Engineering a minibinder against a Levilactobacillus Tat signal domain protein

The target is a Tat pathway signal sequence domain protein from Levilactobacillus, with the sequence: MTNGKGENLMDLRKVGLTCATGLTLGLAMVFTPAPAQAAKTLPGMAYTHTTPAKARGTWYTHTVVVGGYYKTVVKPHAVTWYYKAKHAGKWQKERQLKNQYLYVYRYNLKMTTTTLHMFGFYGANQKKGNFHFLSTRSIKGKSVRVMVDDNGSVNYHAWKNVK

Its site consists of β-strands rich in aromatic and aliphatic side chains, bordered by loops bearing polar and charged residues. The starting binder is an 85-residue helical protein: MEDDKELKIFKELVEAIKEALNSKNLDAVEILLRALKYYRKQVKDKKKKKKMEKIRKKLIEVIKKKYKNGGISKEDYEEFIKILK

Co-folded model of the target and the binder:
């Protein structure tokens, strides 16, 4: 216990500013991310804190469940998910994983004609990740890059391709 | 040389799925099955679709055998078959 009177809490105050609920009462835990058992390691697969270069950028999809949309922003050390309800005009940040709190699982399956880039994004203590793979789809005769989610949703870089 | 790129990708995915099943890497099985479904849906040639359908049915039997032998749970079996159909 080495906390001075507020001087050790720089990151805690920034976190408190972004969290308007009473759940900020867990200040010591927010201040120290303590994965009880370190990040989960999936059997037979390694993880890193860096996203695949080919997965980076902004992706859009129509969700198959509720008629809304997801936007996924993939940066080298961060992934942010946004949701927009069908009738809403504004994206709402739903979740973000950054730096040491982002665990990236990758598997590249080399095939004769291509490499299938598969990857998953995990938070600490998460048993299941959000698995994805990269592919292409022909739209009006043009080859368009896509990211396919584990629920079957297809994500596009260009919003105009979202159905 | 009738095995063009699409059919070859499909066959290689099936082999990767069998290997993942044997190593009990069930998360890999799930995502590979979704990739297989995606590539199957992209094919429009009826001759290729027929070949893929035969292979898909064989893969269903492989998964069923793993389930009957206790190699995967009922919940995983049902999910894998749902994706594959």
């Amino acid at each position: 216990m080495t906390n001075g009177k507020g001087e050790n809490l720089m990151d805690l105050r920034k976190v408190g500013l972004t969290c308007a609920t009473g759940l900020t009462l867990g200040l010591a835990m927010v201040f120290t991310p303590a994965p009880a058992q370190a990040a989960k390691t999936l059997p037979g697969m390694a993880y890193t804190h860096t996203t695949p270069a080919k997965a980076r950028g902004t992706w859009y999809t129509h969700t198959v469940v509720v008629g809304g949309y997801y936007k996924t922003v993939v940066k080298p050390h961060a992934v942010t998910w946004y949701y927009k309800a069908k009738h809403a005009g504004k994206w709402q940040k739903e979740r973000q994983l950054k730096n040491q709190y982002l665990y990236v699982y990758r598997y590249n399956l080399k095939m004769t004609t291509t490499t299938l880039h598969m990857f998953g994004f995990y938070g600490a203590n998460q048993k299941k990740g959000n698995f994805h793979f990269l592919s292409t789809r022909s739209i009006k005769g043009k080859s368009v890059r896509v990211m396919v989610d584990d629920n079957g949703s297809v994500n596009y870089h260009a919003w105009k391709n979202v159905k | 040389m009738e095995d063009d790129k699409e059919l070859k990708i499909f066959k290689e995915l099936v082999e990767a799925i069998k290997e993942a099943l044997n190593s009990k890497n069930l998360d890999a099985v799930e995502i590979l099955l979704r990739a297989l479904k995606y590539y199957r849906k992209q094919v429009k040639d009826k001759k290729k679709k027929k070949k893929m359908e035969k292979i898909r049915k064989k893969l269903i039997e492989v998964i069923k055998k793993k389930y009957k032998n206790g190699g995967i749970s009922k919940e995983d079996y049902e999910e894998f078959i749902k994706i594959l159909k």

All structures and effects on binding described here come from computation, not measurement. Changes are always made in the binder, and target residues are identified as such.

The first candidate combines p.Ile9Phe and p.Lys11Gln in helix 1. Ile9 rests against target Met111 and Thr114, while Lys11 makes no lasting contact. The pair is predicted to be advantageous, and both changes are kept. Phe9 has the same partners and Gln11 still has none. The larger ring may fill the space better, although contacts also shift elsewhere and neither change is tested alone.

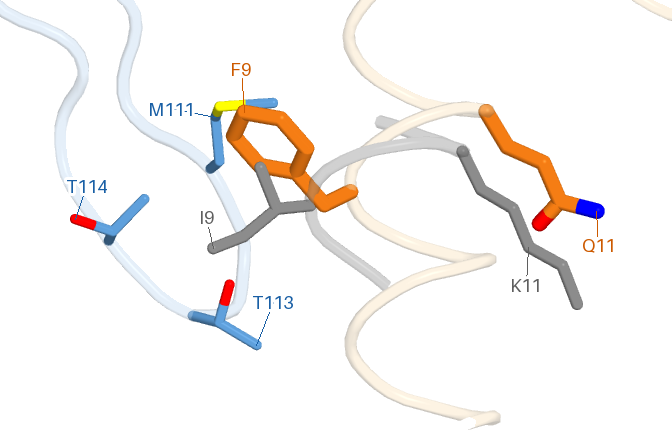
The changes p.Ile9Phe and p.Lys11Gln, with old side chains in gray, new ones in orange, and target Met111, Thr113 and Thr114 in blue. Dashes in these pictures mark polar contacts in a single prediction; the discussion ignores those that don't recur across predictions.

Next come p.Glu30Lys and p.Ile31Met in helix 2. Glu30 forms a salt bridge with target Lys128, Ile31 touches target Met118, and both meet target Phe131. The prediction is that these changes are damaging, so they are dropped. Met31 keeps the isoleucine's partners, but Lys30 puts a positive charge beside target Lys128. Exchanging attraction for repulsion is the likely cost.

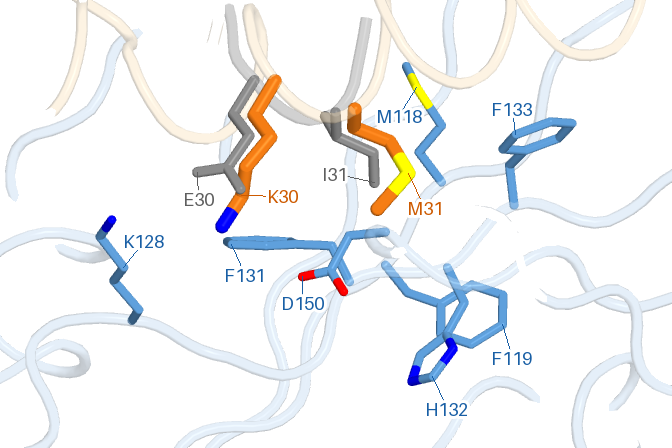
The changes p.Glu30Lys and p.Ile31Met, with target Met118, Lys128 and Phe131.

Another candidate pairs p.Glu12Trp with p.Ile31Val. Glu12, in helix 1, lies against target Met111 and hydrogen bonds to both the side chain and backbone of target Thr112; Ile31 contacts target Met118 and Phe131. Relative to the best design so far, this is predicted to be severely damaging. No reliable binding arrangement emerges, so contacts cannot explain the result, though tryptophan cannot accept hydrogen bonds as glutamate does.

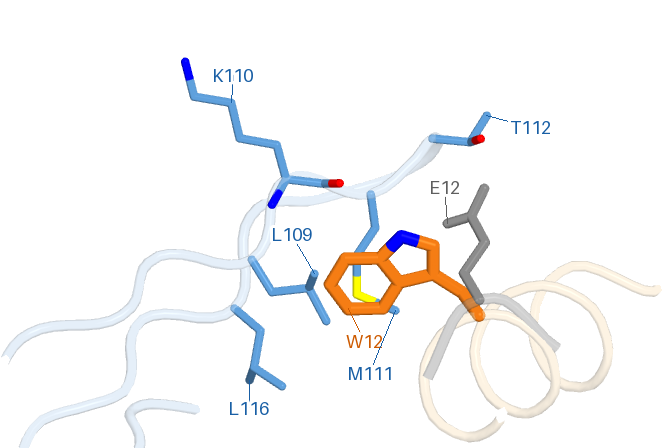
The change p.Glu12Trp, overlaid on the earlier design's pose, with target Leu109, Met111 and Thr112.

The changes p.Glu12Pro and p.Asn25Phe replace the same hydrogen-bonding glutamate and a loop asparagine with no steady partner. They are predicted to be tolerated, leaving binding about the same, and are not adopted. Pro12 gives up the bonds to target Thr112 and touches target Leu109, while Phe25 reaches target Lys40, Leu42, Met45 and Phe131. The added packing may offset the lost hydrogen bonds.

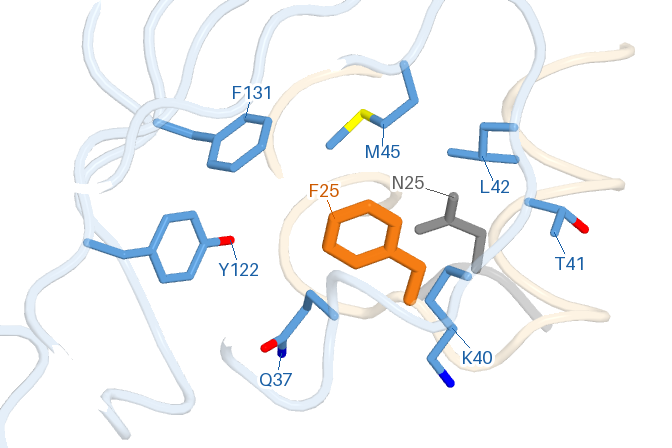
The change p.Asn25Phe, with target Lys40, Leu42, Met45 and Phe131.

The following candidate revisits p.Ile31Met, now with p.Lys37Arg. Ile31 sits on target Met118 and Phe131, whereas Lys37, farther along helix 2, has no stable contact. This combination is predicted to be advantageous and becomes the best design so far. Met31 adds target Tyr105 and Phe119 to its partners, and Arg37 hydrogen bonds to the backbone of target Asp150. Binder Asn25 and Tyr38 also gain hydrogen bonds, to target Tyr105 and Arg137 respectively. Flexible methionine plausibly suits these aromatic surroundings, but it gained no such contacts alongside Lys30, so the credit belongs to the pair.

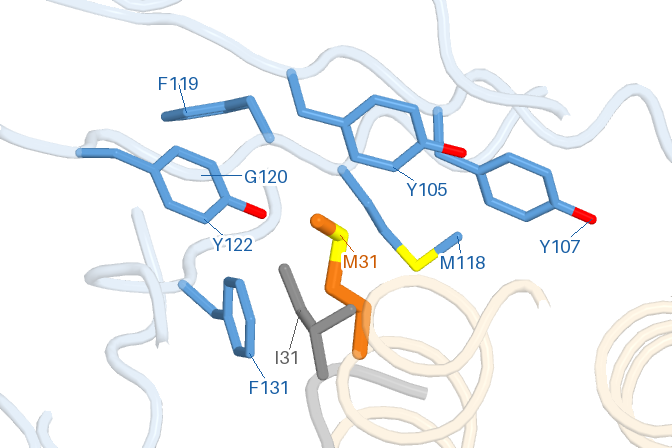
The change p.Ile31Met, with target Tyr105, Met118, Phe119 and Phe131.

Also in helix 2 are p.Asp27Gly and p.Arg34Glu. Asp27 touches target Met45 and Phe131 and hydrogen bonds to target Tyr122; Arg34 bonds to the backbone of target Asp150. The predicted effect is damaging. Gly27 only grazes the target, and both hydrogen bonds disappear, as does that of binder Asn25. Glu34 remains against target Asp150, where a second negative charge is probably unwelcome.

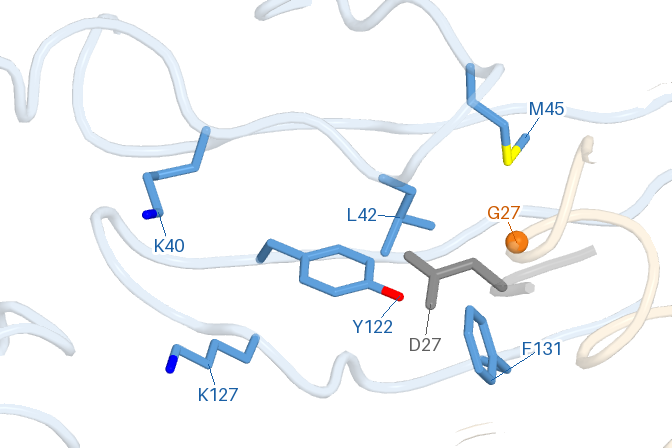
The change p.Asp27Gly, with target Leu42, Met45, Tyr122 and Phe131.

With p.Asp27Val and p.Met31Val, valines replace the aspartate bonded to target Tyr122 and the methionine lying among the target's aromatic rings. This candidate is predicted to be damaging. Val27 finds nonpolar contacts but cannot hydrogen bond through its side chain, and binder Asn25 loses its bond too. Val31 no longer touches target Tyr105 or Phe119, suggesting that length matters here.

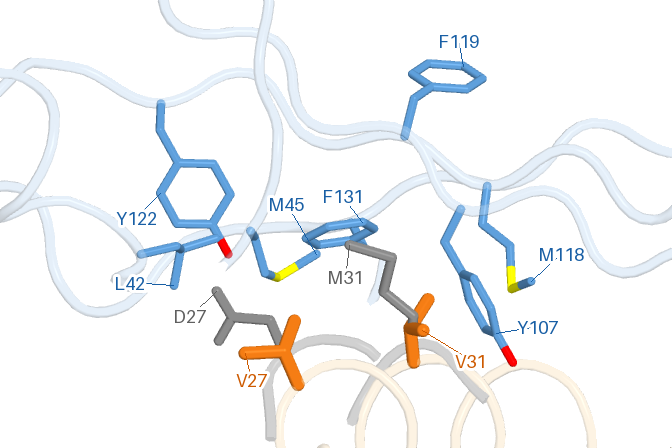
The changes p.Asp27Val and p.Met31Val, with target Met45, Met118, Tyr122 and Phe131.

The next candidate carries p.Phe9Met and p.Asp27Met. Phe9 covers target Met111 and Thr114, and Asp27 supplies the bond to target Tyr122. Together the changes are predicted to be damaging. Met9 retains only target Met111. Met27 spreads over target Leu42, Met45, Tyr105, Tyr122 and Phe131, yet the hydrogen bonds from binder positions 25 and 27 are again missing. Broader packing seems not to repay these losses.

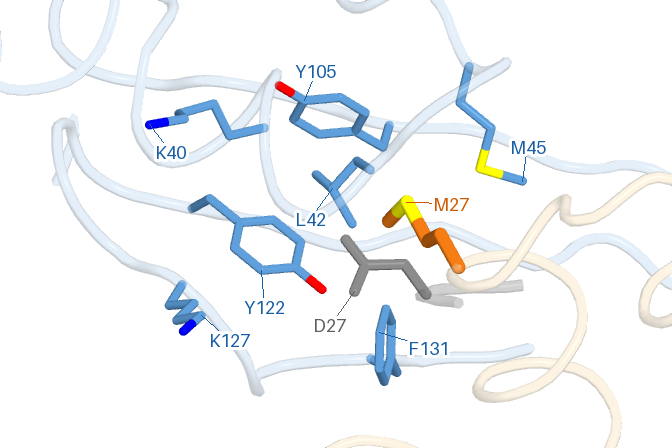
The change p.Asp27Met, with target Leu42, Met45, Tyr105, Tyr122 and Phe131.

In the middle of helix 2, p.Leu32Thr accompanies p.Arg34Tyr. Leu32 contacts target Tyr107 and Met118, and Arg34 bonds to the backbone of target Asp150. An advantageous effect is predicted, and both changes are carried forward. Thr32 keeps only target Met118, while Tyr34 loses the hydrogen bond but lies against target Phe131 as well as Asp150. Contact between the aromatic rings may outweigh what is lost, although the threonine's contribution cannot be separated.

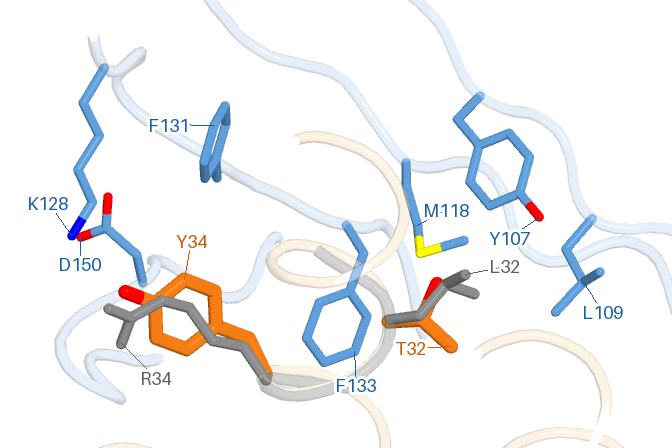
The changes p.Leu32Thr and p.Arg34Tyr, with target Tyr107, Met118, Phe131 and Asp150.

The changes p.Glu12Lys and p.Ala28Val follow. Glu12 holds target Thr112 through hydrogen bonds, and Ala28, early in helix 2, touches target Tyr107. They are predicted to be strongly damaging. Lys12 keeps only target Met111, and binder Lys8 also leaves target Thr112. Val28 adds target Tyr105, but the hydrogen bonds of binder Asn25 and Tyr38 vanish. Release of the target loop and crowding at position 28 are both possible causes.

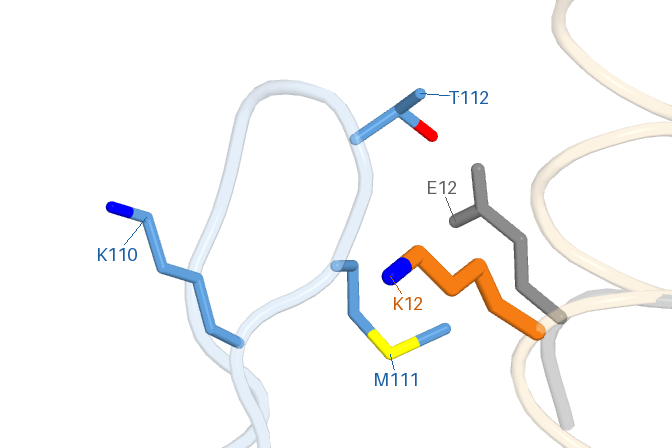
The change p.Glu12Lys, with target Lys110, Met111 and Thr112.

Another candidate introduces p.Glu30Asp and p.Tyr38Phe in helix 2. Glu30 pairs with target Lys128; Tyr38 lies on target Phe133 and Val148 and bonds to target Arg137. Although chemically conservative, the pair is predicted to be highly damaging. The binder shifts, and the shorter Asp30 sits near the like charge of target Asp150 without its salt bridge. Phe38 still packs but lacks the hydroxyl for bonding to target Arg137. Exact reach and polar groups both appear to matter.

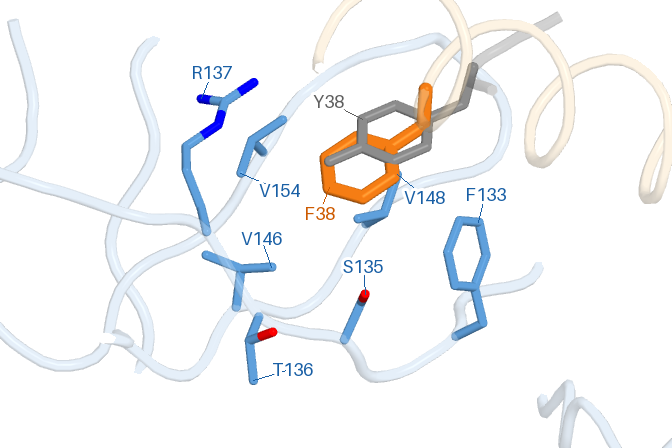
The change p.Tyr38Phe, with target Phe133, Arg137, Val148 and Val154.

With p.Ala28Ile and p.Tyr38Arg, the residues replaced are the alanine against target Tyr107 and the tyrosine bonded to target Arg137. A severely damaging effect is predicted. The complex cannot be modelled with confidence, so any explanation is tentative: isoleucine may be too bulky, and arginine may be repelled by target Arg137.

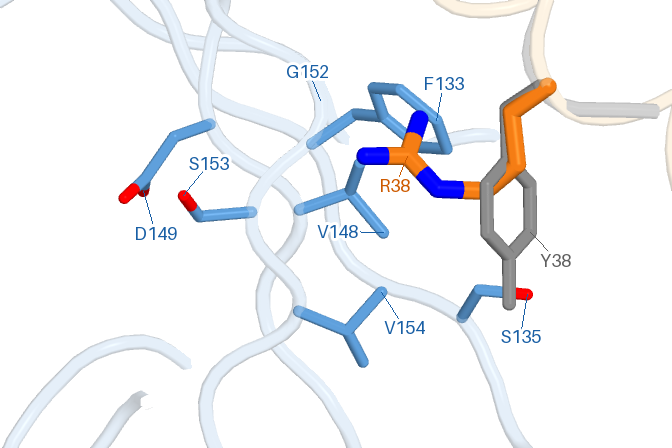
The change p.Tyr38Arg, overlaid on the earlier design's pose, with target Phe133, Val148 and Val154.

Next, p.Phe9Pro is combined with p.Tyr39His. Phe9 now rests on target Met111 alone, while Tyr39, in helix 2, touches target Phe133 and hydrogen bonds to target Ser135. This candidate is predicted to be very damaging. Pro9 scarcely reaches target Met111, and His39 has no persistent contact. Two aromatic supports are lost, and proline may also distort helix 1.

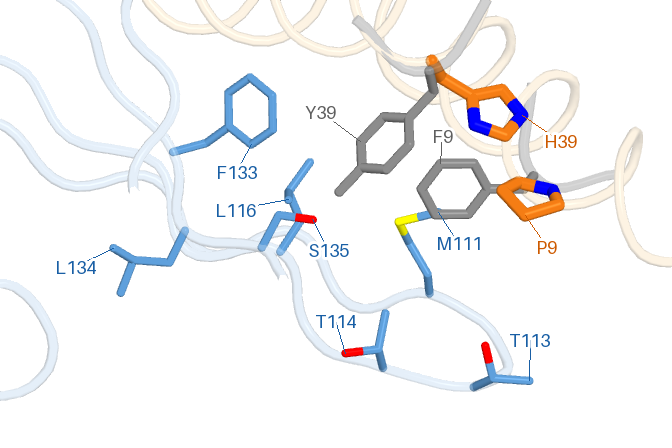
The changes p.Phe9Pro and p.Tyr39His, with target Met111, Phe133 and Ser135.

The pair p.Leu13Glu and p.Glu30Leu alters a helix 1 leucine on target Met111 and the glutamate paired with target Lys128. It is predicted to be strongly damaging, and no dependable placement is found. Presumably a charge suits the nonpolar patch poorly, while leucine cannot sustain the salt bridge.

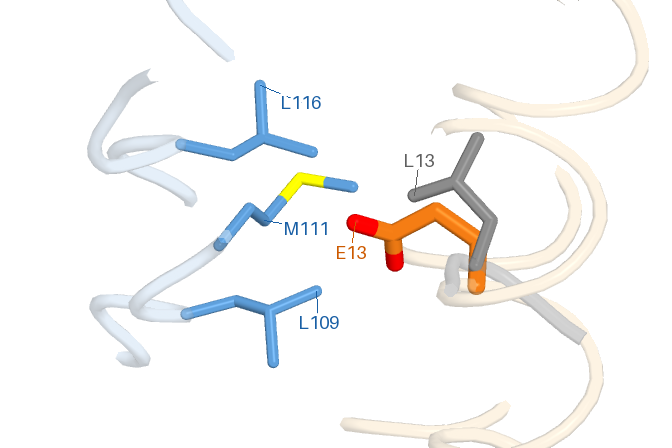
The change p.Leu13Glu, overlaid on the earlier design's pose, with target Leu109, Met111 and Leu116.

A further candidate has p.Tyr38Leu and p.Glu79Ile. Tyr38 engages target Phe133, Val148 and Arg137, and Glu79, in helix 4, forms another salt bridge with target Lys128. The changes are predicted to be severely damaging. The model is too uncertain to show new contacts, but neither aliphatic replacement could reproduce the old polar interactions.

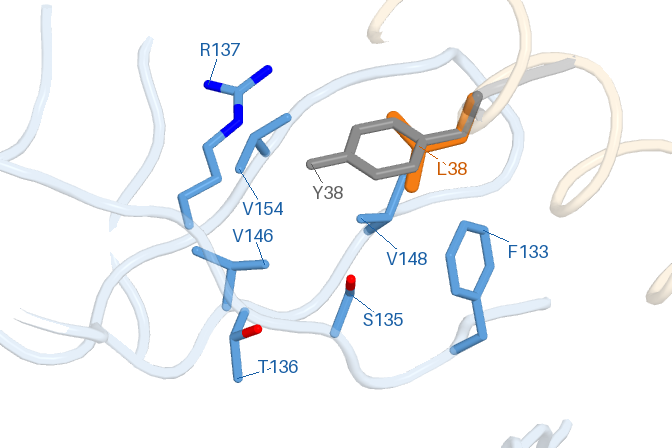
The change p.Tyr38Leu, overlaid on the earlier design's pose, with target Phe133, Arg137 and Val148.

The best design overall carries p.Ile9Phe, p.Lys11Gln, p.Ile31Met, p.Leu32Thr, p.Arg34Tyr and p.Lys37Arg. Its interface is confidently modelled, and the set is predicted to be highly advantageous relative to the start. Its sequence is: MEDDKELKFFQELVEAIKEALNSKNLDAVEMTLYALRYYRKQVKDKKKKKKMEKIRKKLIEVIKKKYKNGGISKEDYEEFIKILK

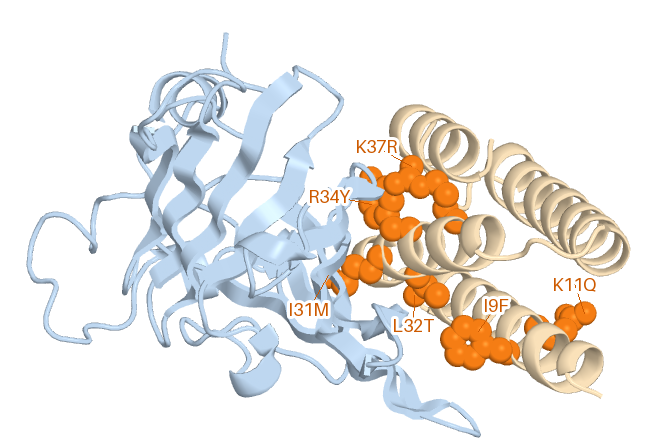
The final complex, with the target in pale blue, the binder in pale orange and side chains that differ from the start as orange spheres.

Against this target, the predictions favor a binder whose helix 2 covers target Met118, Phe131 and Phe133 with a long, flexible methionine at position 31 and tyrosines at 34, 38 and 39. On helix 1, they favor hydrophobic Phe9 and Leu13 against target Met111. Around this core they favor matched polar groups: Glu12 for target Thr112, Asn25 for target Tyr105, Asp27 for target Tyr122, Glu30 and Glu79 for target Lys128, Arg37 for the backbone of target Asp150, and the hydroxyls of Tyr38 and Tyr39 for target Arg137 and Ser135.

Because the changes come in pairs, each preference is an inference. With that caution, the predictions argue against like charges near target Lys128 or Asp150, a charge at binder position 13, added bulk at 28, proline at 9 and replacement of Tyr38 or Tyr39. They also disfavor trading hydrogen bonds at position 27 for nonpolar contact, and they tolerate loss of Glu12 only in the candidate that also adds packing from Phe25.